The surface that this nanobody covered, on a DUF4377 domain-containing protein from Flavobacteriaceae, was made mostly of loops, with a few residues contributed by strands. It combined aromatic and aliphatic side chains, which offered places to pack, with several acidic ones, which offered partners for positive charges and hydrogen-bond donors. All structures and binding outcomes described here were computed, not measured.

Target sequence: MKLHFILSIFALVFSCNDNSDIPAEEIELRVNSYTVECYGEMEGKCLLVQEGDKIGTEDWEFFYYEDSIEGFDYEPGYMYDLIVRKITVKDPPQDGSSFRYELIRVTSKESV

Starting nanobody, numbered sequentially along the chain: EVQLVESGGGLVQAGGSLRLSCVASGITVSNRLFAWYRQPPGNERDWVATIHKDKIYYADSVKGRFTVSRDNAKNTLYLQMNSLEPEDTATYYCWDINRNIWGQGTLVTVSS

In the starting model, binder R32 in CDR1 and R99 in CDR3 formed salt bridges with target E58, while H52 and K53 in CDR2 engaged target E61. Binder L33, T50, H52 and Y57 gathered around target F62, and W95, I97 and N100 met target Y34. This design was the first baseline. Each round mutated the current baseline, which was replaced only when predicted binding improved.

In round 1, incorporating T50R was predicted to reduce affinity sharply. The CDR2 threonine had rested against target V36 and F62 and hydrogen-bonded to the backbone of target E37. With arginine, the binder could not be placed reliably. A positive charge might seem suited to an acidic target, but this side chain was probably too long for the space.

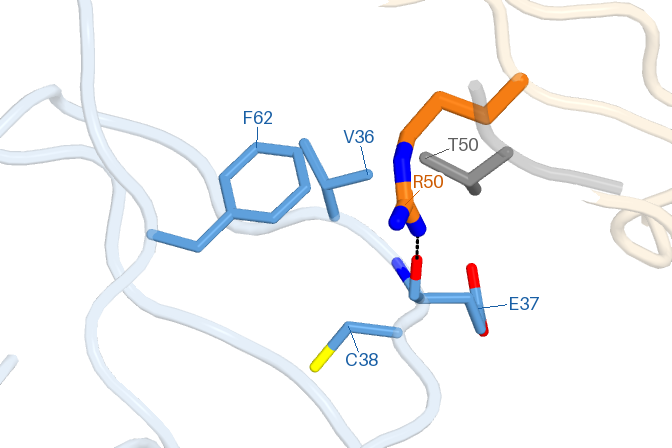
T50R is shown near target V36, E37, C38 and F62, with the old side chain in gray, the new one in orange and target residues in blue. Each close-up shows one of several predicted models, with close polar atoms joined by dashes; the text follows the consensus of the predictions, so the two can differ.

Round 2 concerned H52Y/I97T, and predicted binding worsened greatly. Binder H52 had hydrogen-bonded to target E61 and touched F62, while binder I97 had lain against target V36 and L48, its backbone bonded to target Y34. The mutant gave no dependable complex. A polar threonine may have suited that hydrophobic patch poorly, but this round could not separate the two mutations.

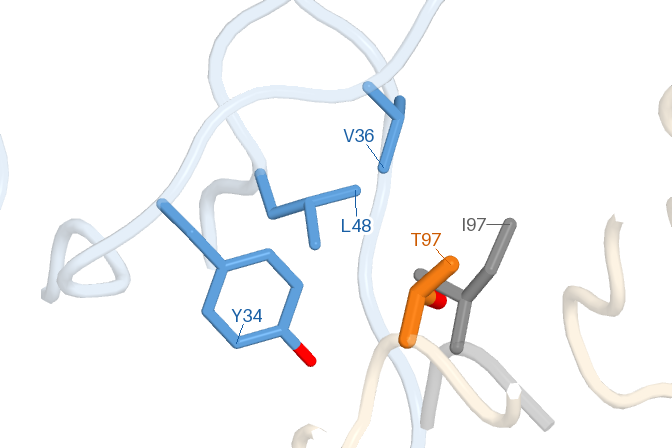
I97T is shown with target Y34, V36 and L48.

Introducing R99L/N100Y in round 3 greatly decreased the binder's predicted affinity. In CDR3, R99 had both packed against target E58 and paired with its charge, and N100 had touched target Y34. Leucine cannot form a salt bridge, which was a plausible cost, although the model was too uncertain to show what either new residue did.

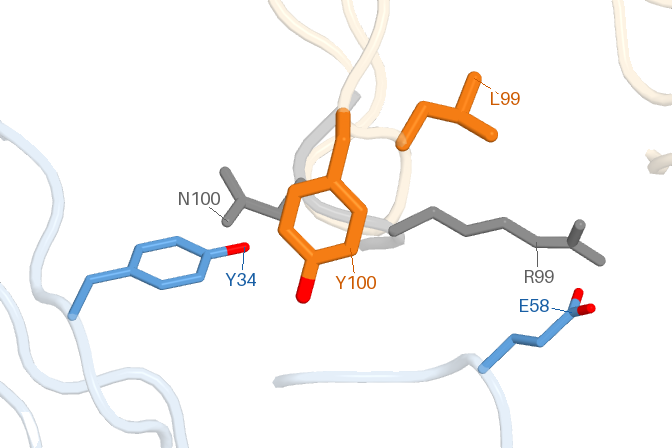
R99L/N100Y is shown with target Y34 and E58.

Introduced in round 4, Y58T/N100Q was a major setback for modelled binding. Binder Y58 in CDR2 had only grazed target Y39, and glutamine lengthened the amide beside target Y34 by just one carbon. No reliable pose emerged, and those modest contacts did not explain so large a loss.

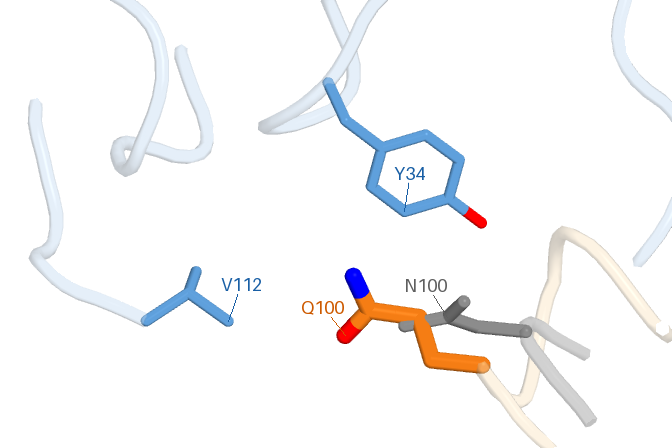
N100Q is shown with target Y34 and V112.

In round 5, H52K/D54E strengthened predicted binding. At CDR2 position 52, lysine turned the hydrogen bond with target E61 into a salt bridge and kept the packing against target F62. Binder position 54 made no persistent contact with either side chain. The new charge pair was therefore the likelier explanation, though neither mutation was tested alone. Both entered the baseline.

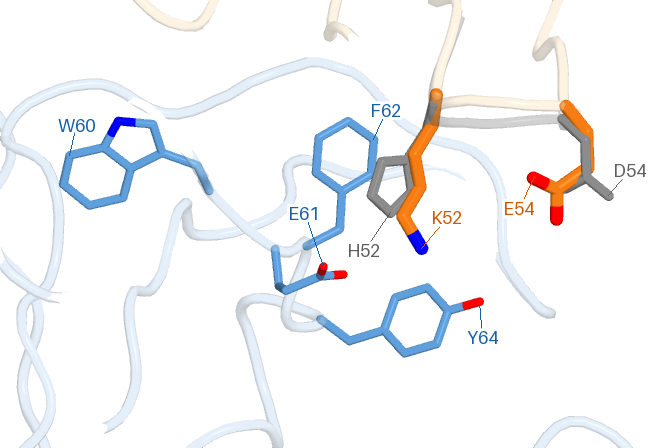
H52K/D54E is shown with target W60, E61, F62 and Y64.

Incorporating L33I in round 6 was predicted to lower affinity steeply. The CDR1 leucine had sat against the rings of target W60 and F62. Isoleucine is the same size but branches nearer the backbone, which may have fitted poorly among the neighbouring side chains of this baseline. No trustworthy pose was available to check that idea.

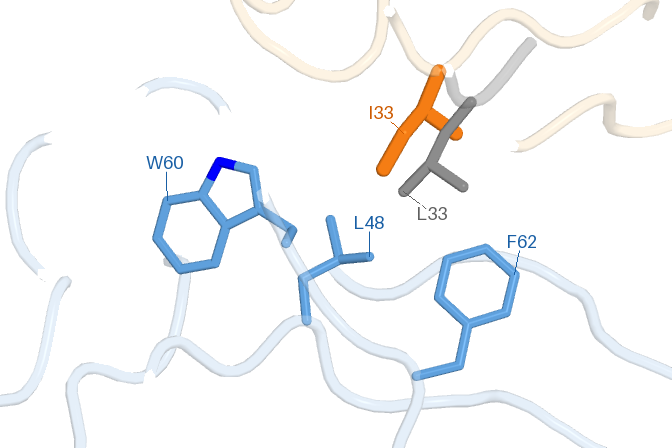
L33I is shown with target L48, W60 and F62.

The mutation in round 7 was N98I, and computed binding became much worse. This CDR3 asparagine had hydrogen-bonded to the backbone of target E58. An isoleucine side chain cannot make such a bond, so the loop may have lost an anchor, though the mutant's placement remained uncertain.

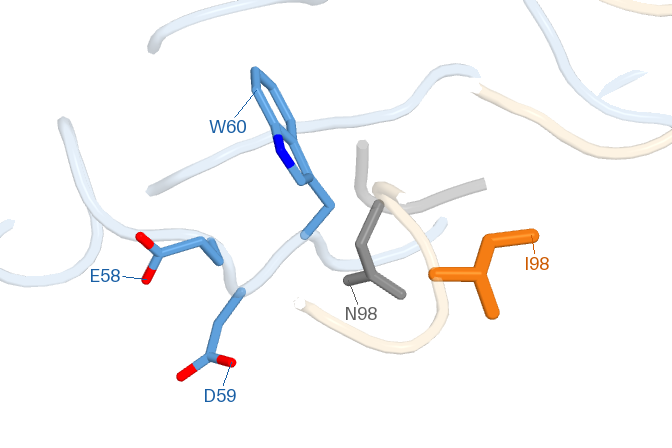
N98I is shown with target E58, D59 and W60.

Introducing I97V in round 8 strongly decreased predicted affinity. Valine removed one carbon from the CDR3 side chain that had contacted target V36 and L48, and the binder no longer had a well-defined pose. Looser packing in this particular background was possible, but the contacts did not establish a cause.

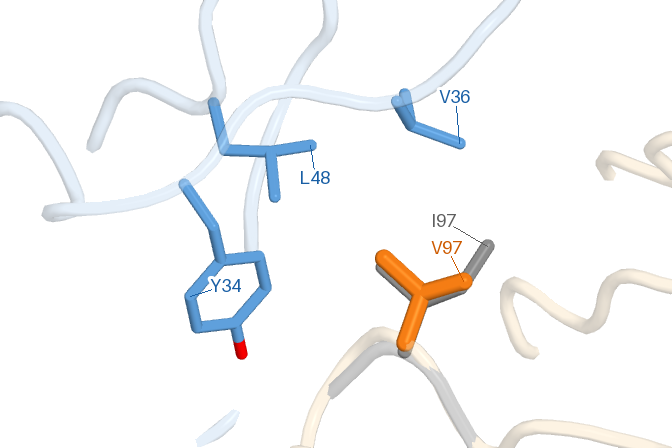
I97V is shown with target Y34, V36 and L48.

Introduced in round 9, K52Y was an improvement for predicted binding. Tyrosine gave up the salt bridge but hydrogen-bonded to target E61, packed against both E61 and F62, and added a hydrogen bond to the F62 backbone. Binder framework residue W47 also gained contact with target E43. A broad ring bearing a hydroxyl apparently served this site better than a charge, which also cast suspicion on I97T in round 2. Y52 joined E54 in the baseline.

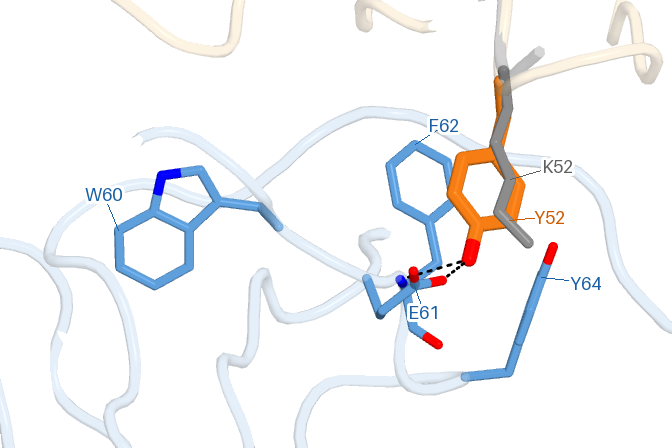
K52Y is shown with target W60, E61, F62 and Y64.

In round 10, I97V/R99K greatly weakened modelled binding. Locally, little changed: V97 kept its backbone bond to target Y34 and its packing with V36 and L48, and K99 kept the packing and salt bridge with target E58. The losses lay elsewhere. Binder W47 left target E43, binder T50 left target F62, and binder Y52 lost its bond to the F62 backbone. Small changes in CDR3 seemed to have disturbed the seating of CDR2.

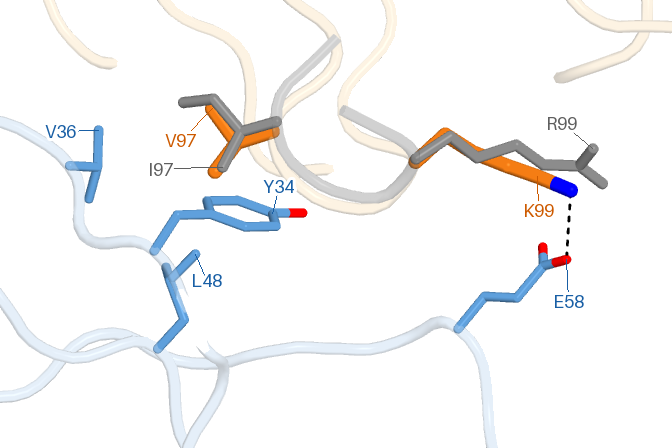
I97V/R99K is shown with target Y34, V36, L48 and E58.

Incorporating I97F in round 11 was predicted to cut affinity severely. Isoleucine had fitted against target V36 and L48, whereas phenylalanine yielded no credible arrangement of the complex. Both are hydrophobic, so the bulk and rigid shape of the ring were the probable difficulty.

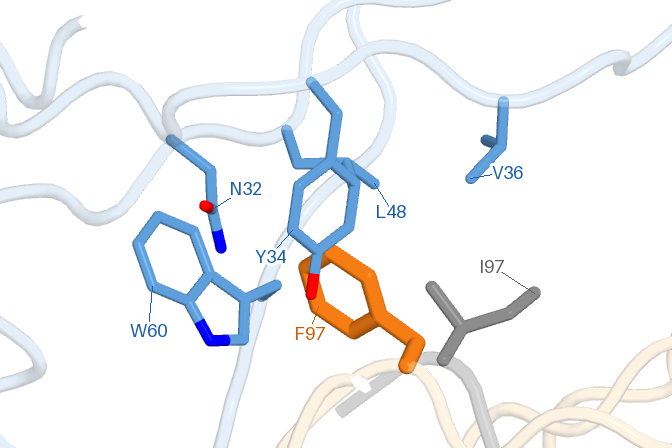
I97F is shown with target N32, Y34, V36, L48 and W60.

Round 12 examined I97V alone, now with Y52 present, and predicted binding worsened greatly. Valine preserved the contacts with target Y34, V36 and L48, yet binder W47, T50 and Y52 suffered the same losses as in round 10. In this background, shortening position 97 was enough to produce those changes without R99K.

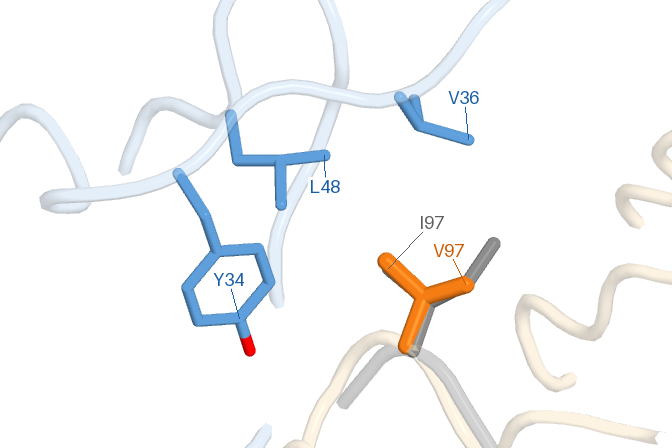
I97V is shown beside target Y34, V36 and L48.

Introducing L33I/Y52K/R99K in round 13 decreased computed affinity by a wide margin. Binder I33 touched target F62 but no longer W60. Binder K52 regained the salt bridge to target E61 while giving up tyrosine's extra packing and backbone bond, and K99 held on to target E58. Binder Y57 also lost contact with target C38 and F62, as did W47 with target E43. Thinner packing around the target's aromatic residues was a plausible cause, though no single mutation could be blamed.

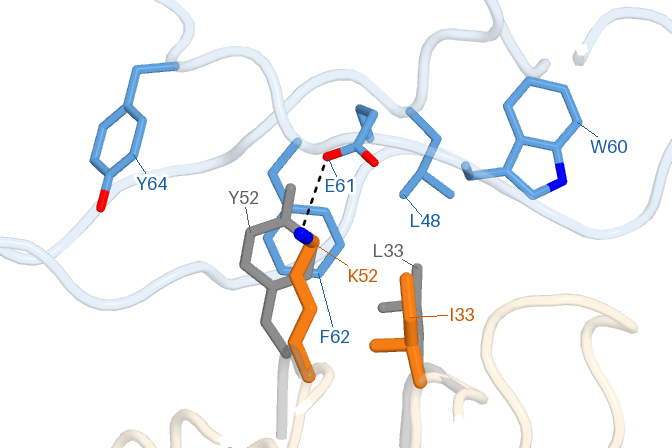
L33I/Y52K is shown with target L48, W60, E61, F62 and Y64.

Introduced in round 14, L33I/I97V/R99K improved predicted binding, and all three mutations passed into the baseline. Each new residue kept its predecessor's partners: I33 met target W60 and F62, V97 met target Y34, V36 and L48, and K99 met target E58. Binder W47 lost target E43 and binder Y57 lost target F62, so the contacts alone did not explain the gain.

The useful comparison was with round 10, whose design differed only in having L33. With I33 present, binder T50 and Y52 retained the contacts to target F62 that had been lost there. Isoleucine at 33 and valine at 97 may thus have fitted as a pair, although each had been strongly disfavored as a single mutation.

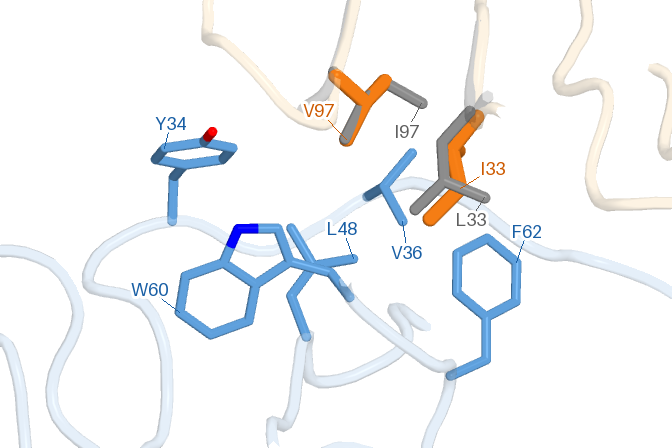
L33I/I97V is shown with target Y34, V36, L48, W60 and F62.

In round 15, R32N/N100K severely weakened predicted binding. CDR1 lost its salt bridge to target E58, position 100 lost its packing against target Y34, and neither replacement found a lasting partner. The binder shifted, separating I33 from target W60 and Y52 from target E61. Net charge was unchanged, which suggested that where a positive charge sat mattered, although the lost Y34 contact could also have contributed.

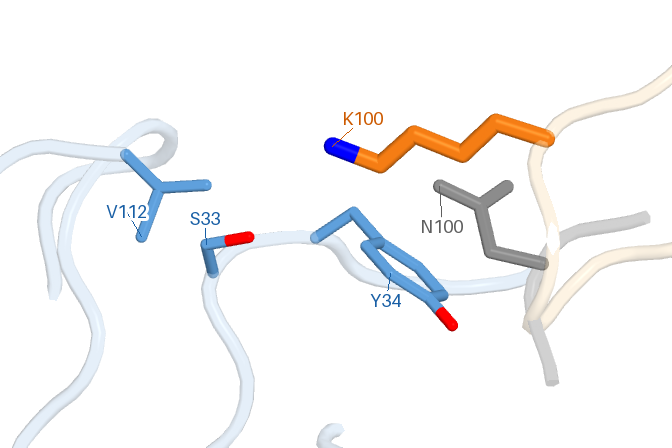
N100K is shown with target S33, Y34 and V112.

Incorporating T50D/K53R/N98T in round 16 was predicted to reduce affinity. Binder D50 still touched target F62 but lost V36 and the bond to the E37 backbone, while bringing a negative charge to an acidic surface. Binder R53 only brushed target D59, W60 and E61, where lysine had made a salt bridge to E61. Binder T98 gave up contact with target W60 and the bond to the E58 backbone, instead packing against E58 and bonding through its own backbone to target Y34.

The binder's framework residues Y37 and W47 gained contacts, but Y52 lost its hydrogen bond to target E61 and Y57 left target C38 and Y39. The gains apparently did not offset the disruption of CDR2, and each mutation's share remained unresolved.

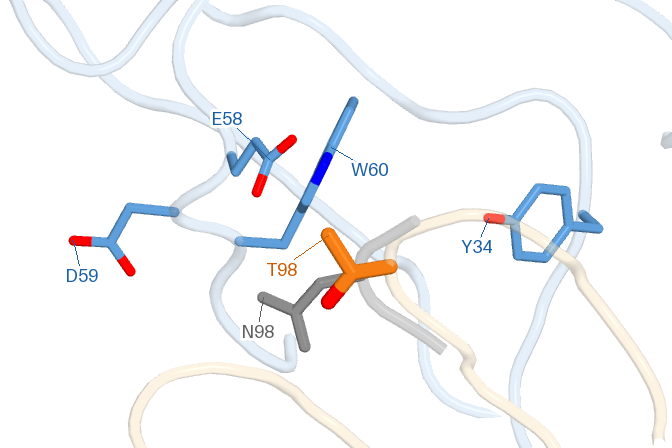
N98T is shown with target Y34, E58, D59 and W60.

The mutations in round 17 were Y52Q/K99R, and modelled binding worsened. Glutamine kept a hydrogen bond to target E61 and contact with F62, but lacked tyrosine's packing against E61 and its bond to the F62 backbone. Arginine engaged target E58 as lysine had, and binder Y57 regained target F62. Loss of the tyrosine was the more evident explanation, though it was not isolated.

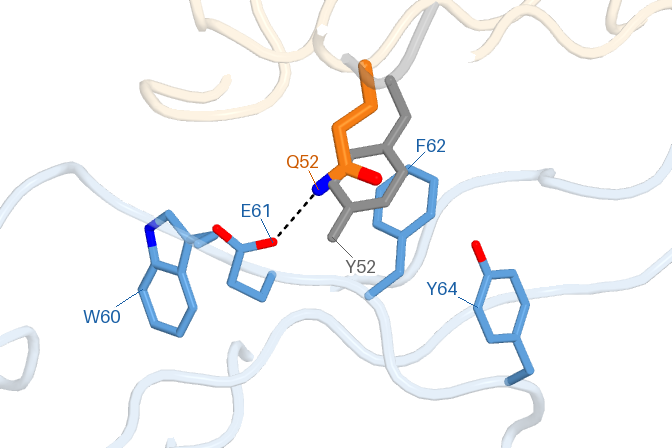
Y52Q is shown with target W60, E61, F62 and Y64.

The best design overall was that of round 14, carrying L33I/H52Y/D54E/I97V/R99K relative to the start. Its predicted binding was far better than the starting nanobody's, and its interface was modelled with confidence.

Final sequence: EVQLVESGGGLVQAGGSLRLSCVASGITVSNRIFAWYRQPPGNERDWVATIYKEKIYYADSVKGRFTVSRDNAKNTLYLQMNSLEPEDTATYYCWDVNKNIWGQGTLVTVSS

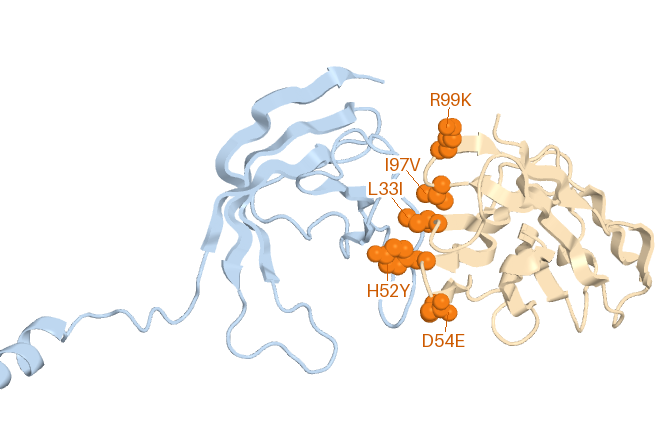
The whole final complex is shown with the target in pale blue, the binder in pale orange and the side chains that differ from the start as orange spheres.

Taken together, the predictions favored a binder that paired positive charges with the target's glutamates and packed closely around its aromatic residues. Binder R32 and a basic residue at 99 served target E58, and K53 served target E61. At binder position 52, tyrosine was preferred, combining packing with hydrogen bonds to target E61 and the F62 backbone. Compact polar residues at binder T50 and N98 bonded to the target's backbone, while W47 and Y57 covered the target loop around Y39, and W95 and N100 met target Y34.

At binder positions 33 and 97, the predictions favored aliphatic side chains chosen together: leucine with isoleucine, or, in the best design, isoleucine with valine alongside K99. They disfavored changing only one of that pair, and also arginine at 50, phenylalanine at 97 and isoleucine at 98. Combinations that removed the salt bridges from binder positions 32, 53 or 99 were likewise predicted to bind less well.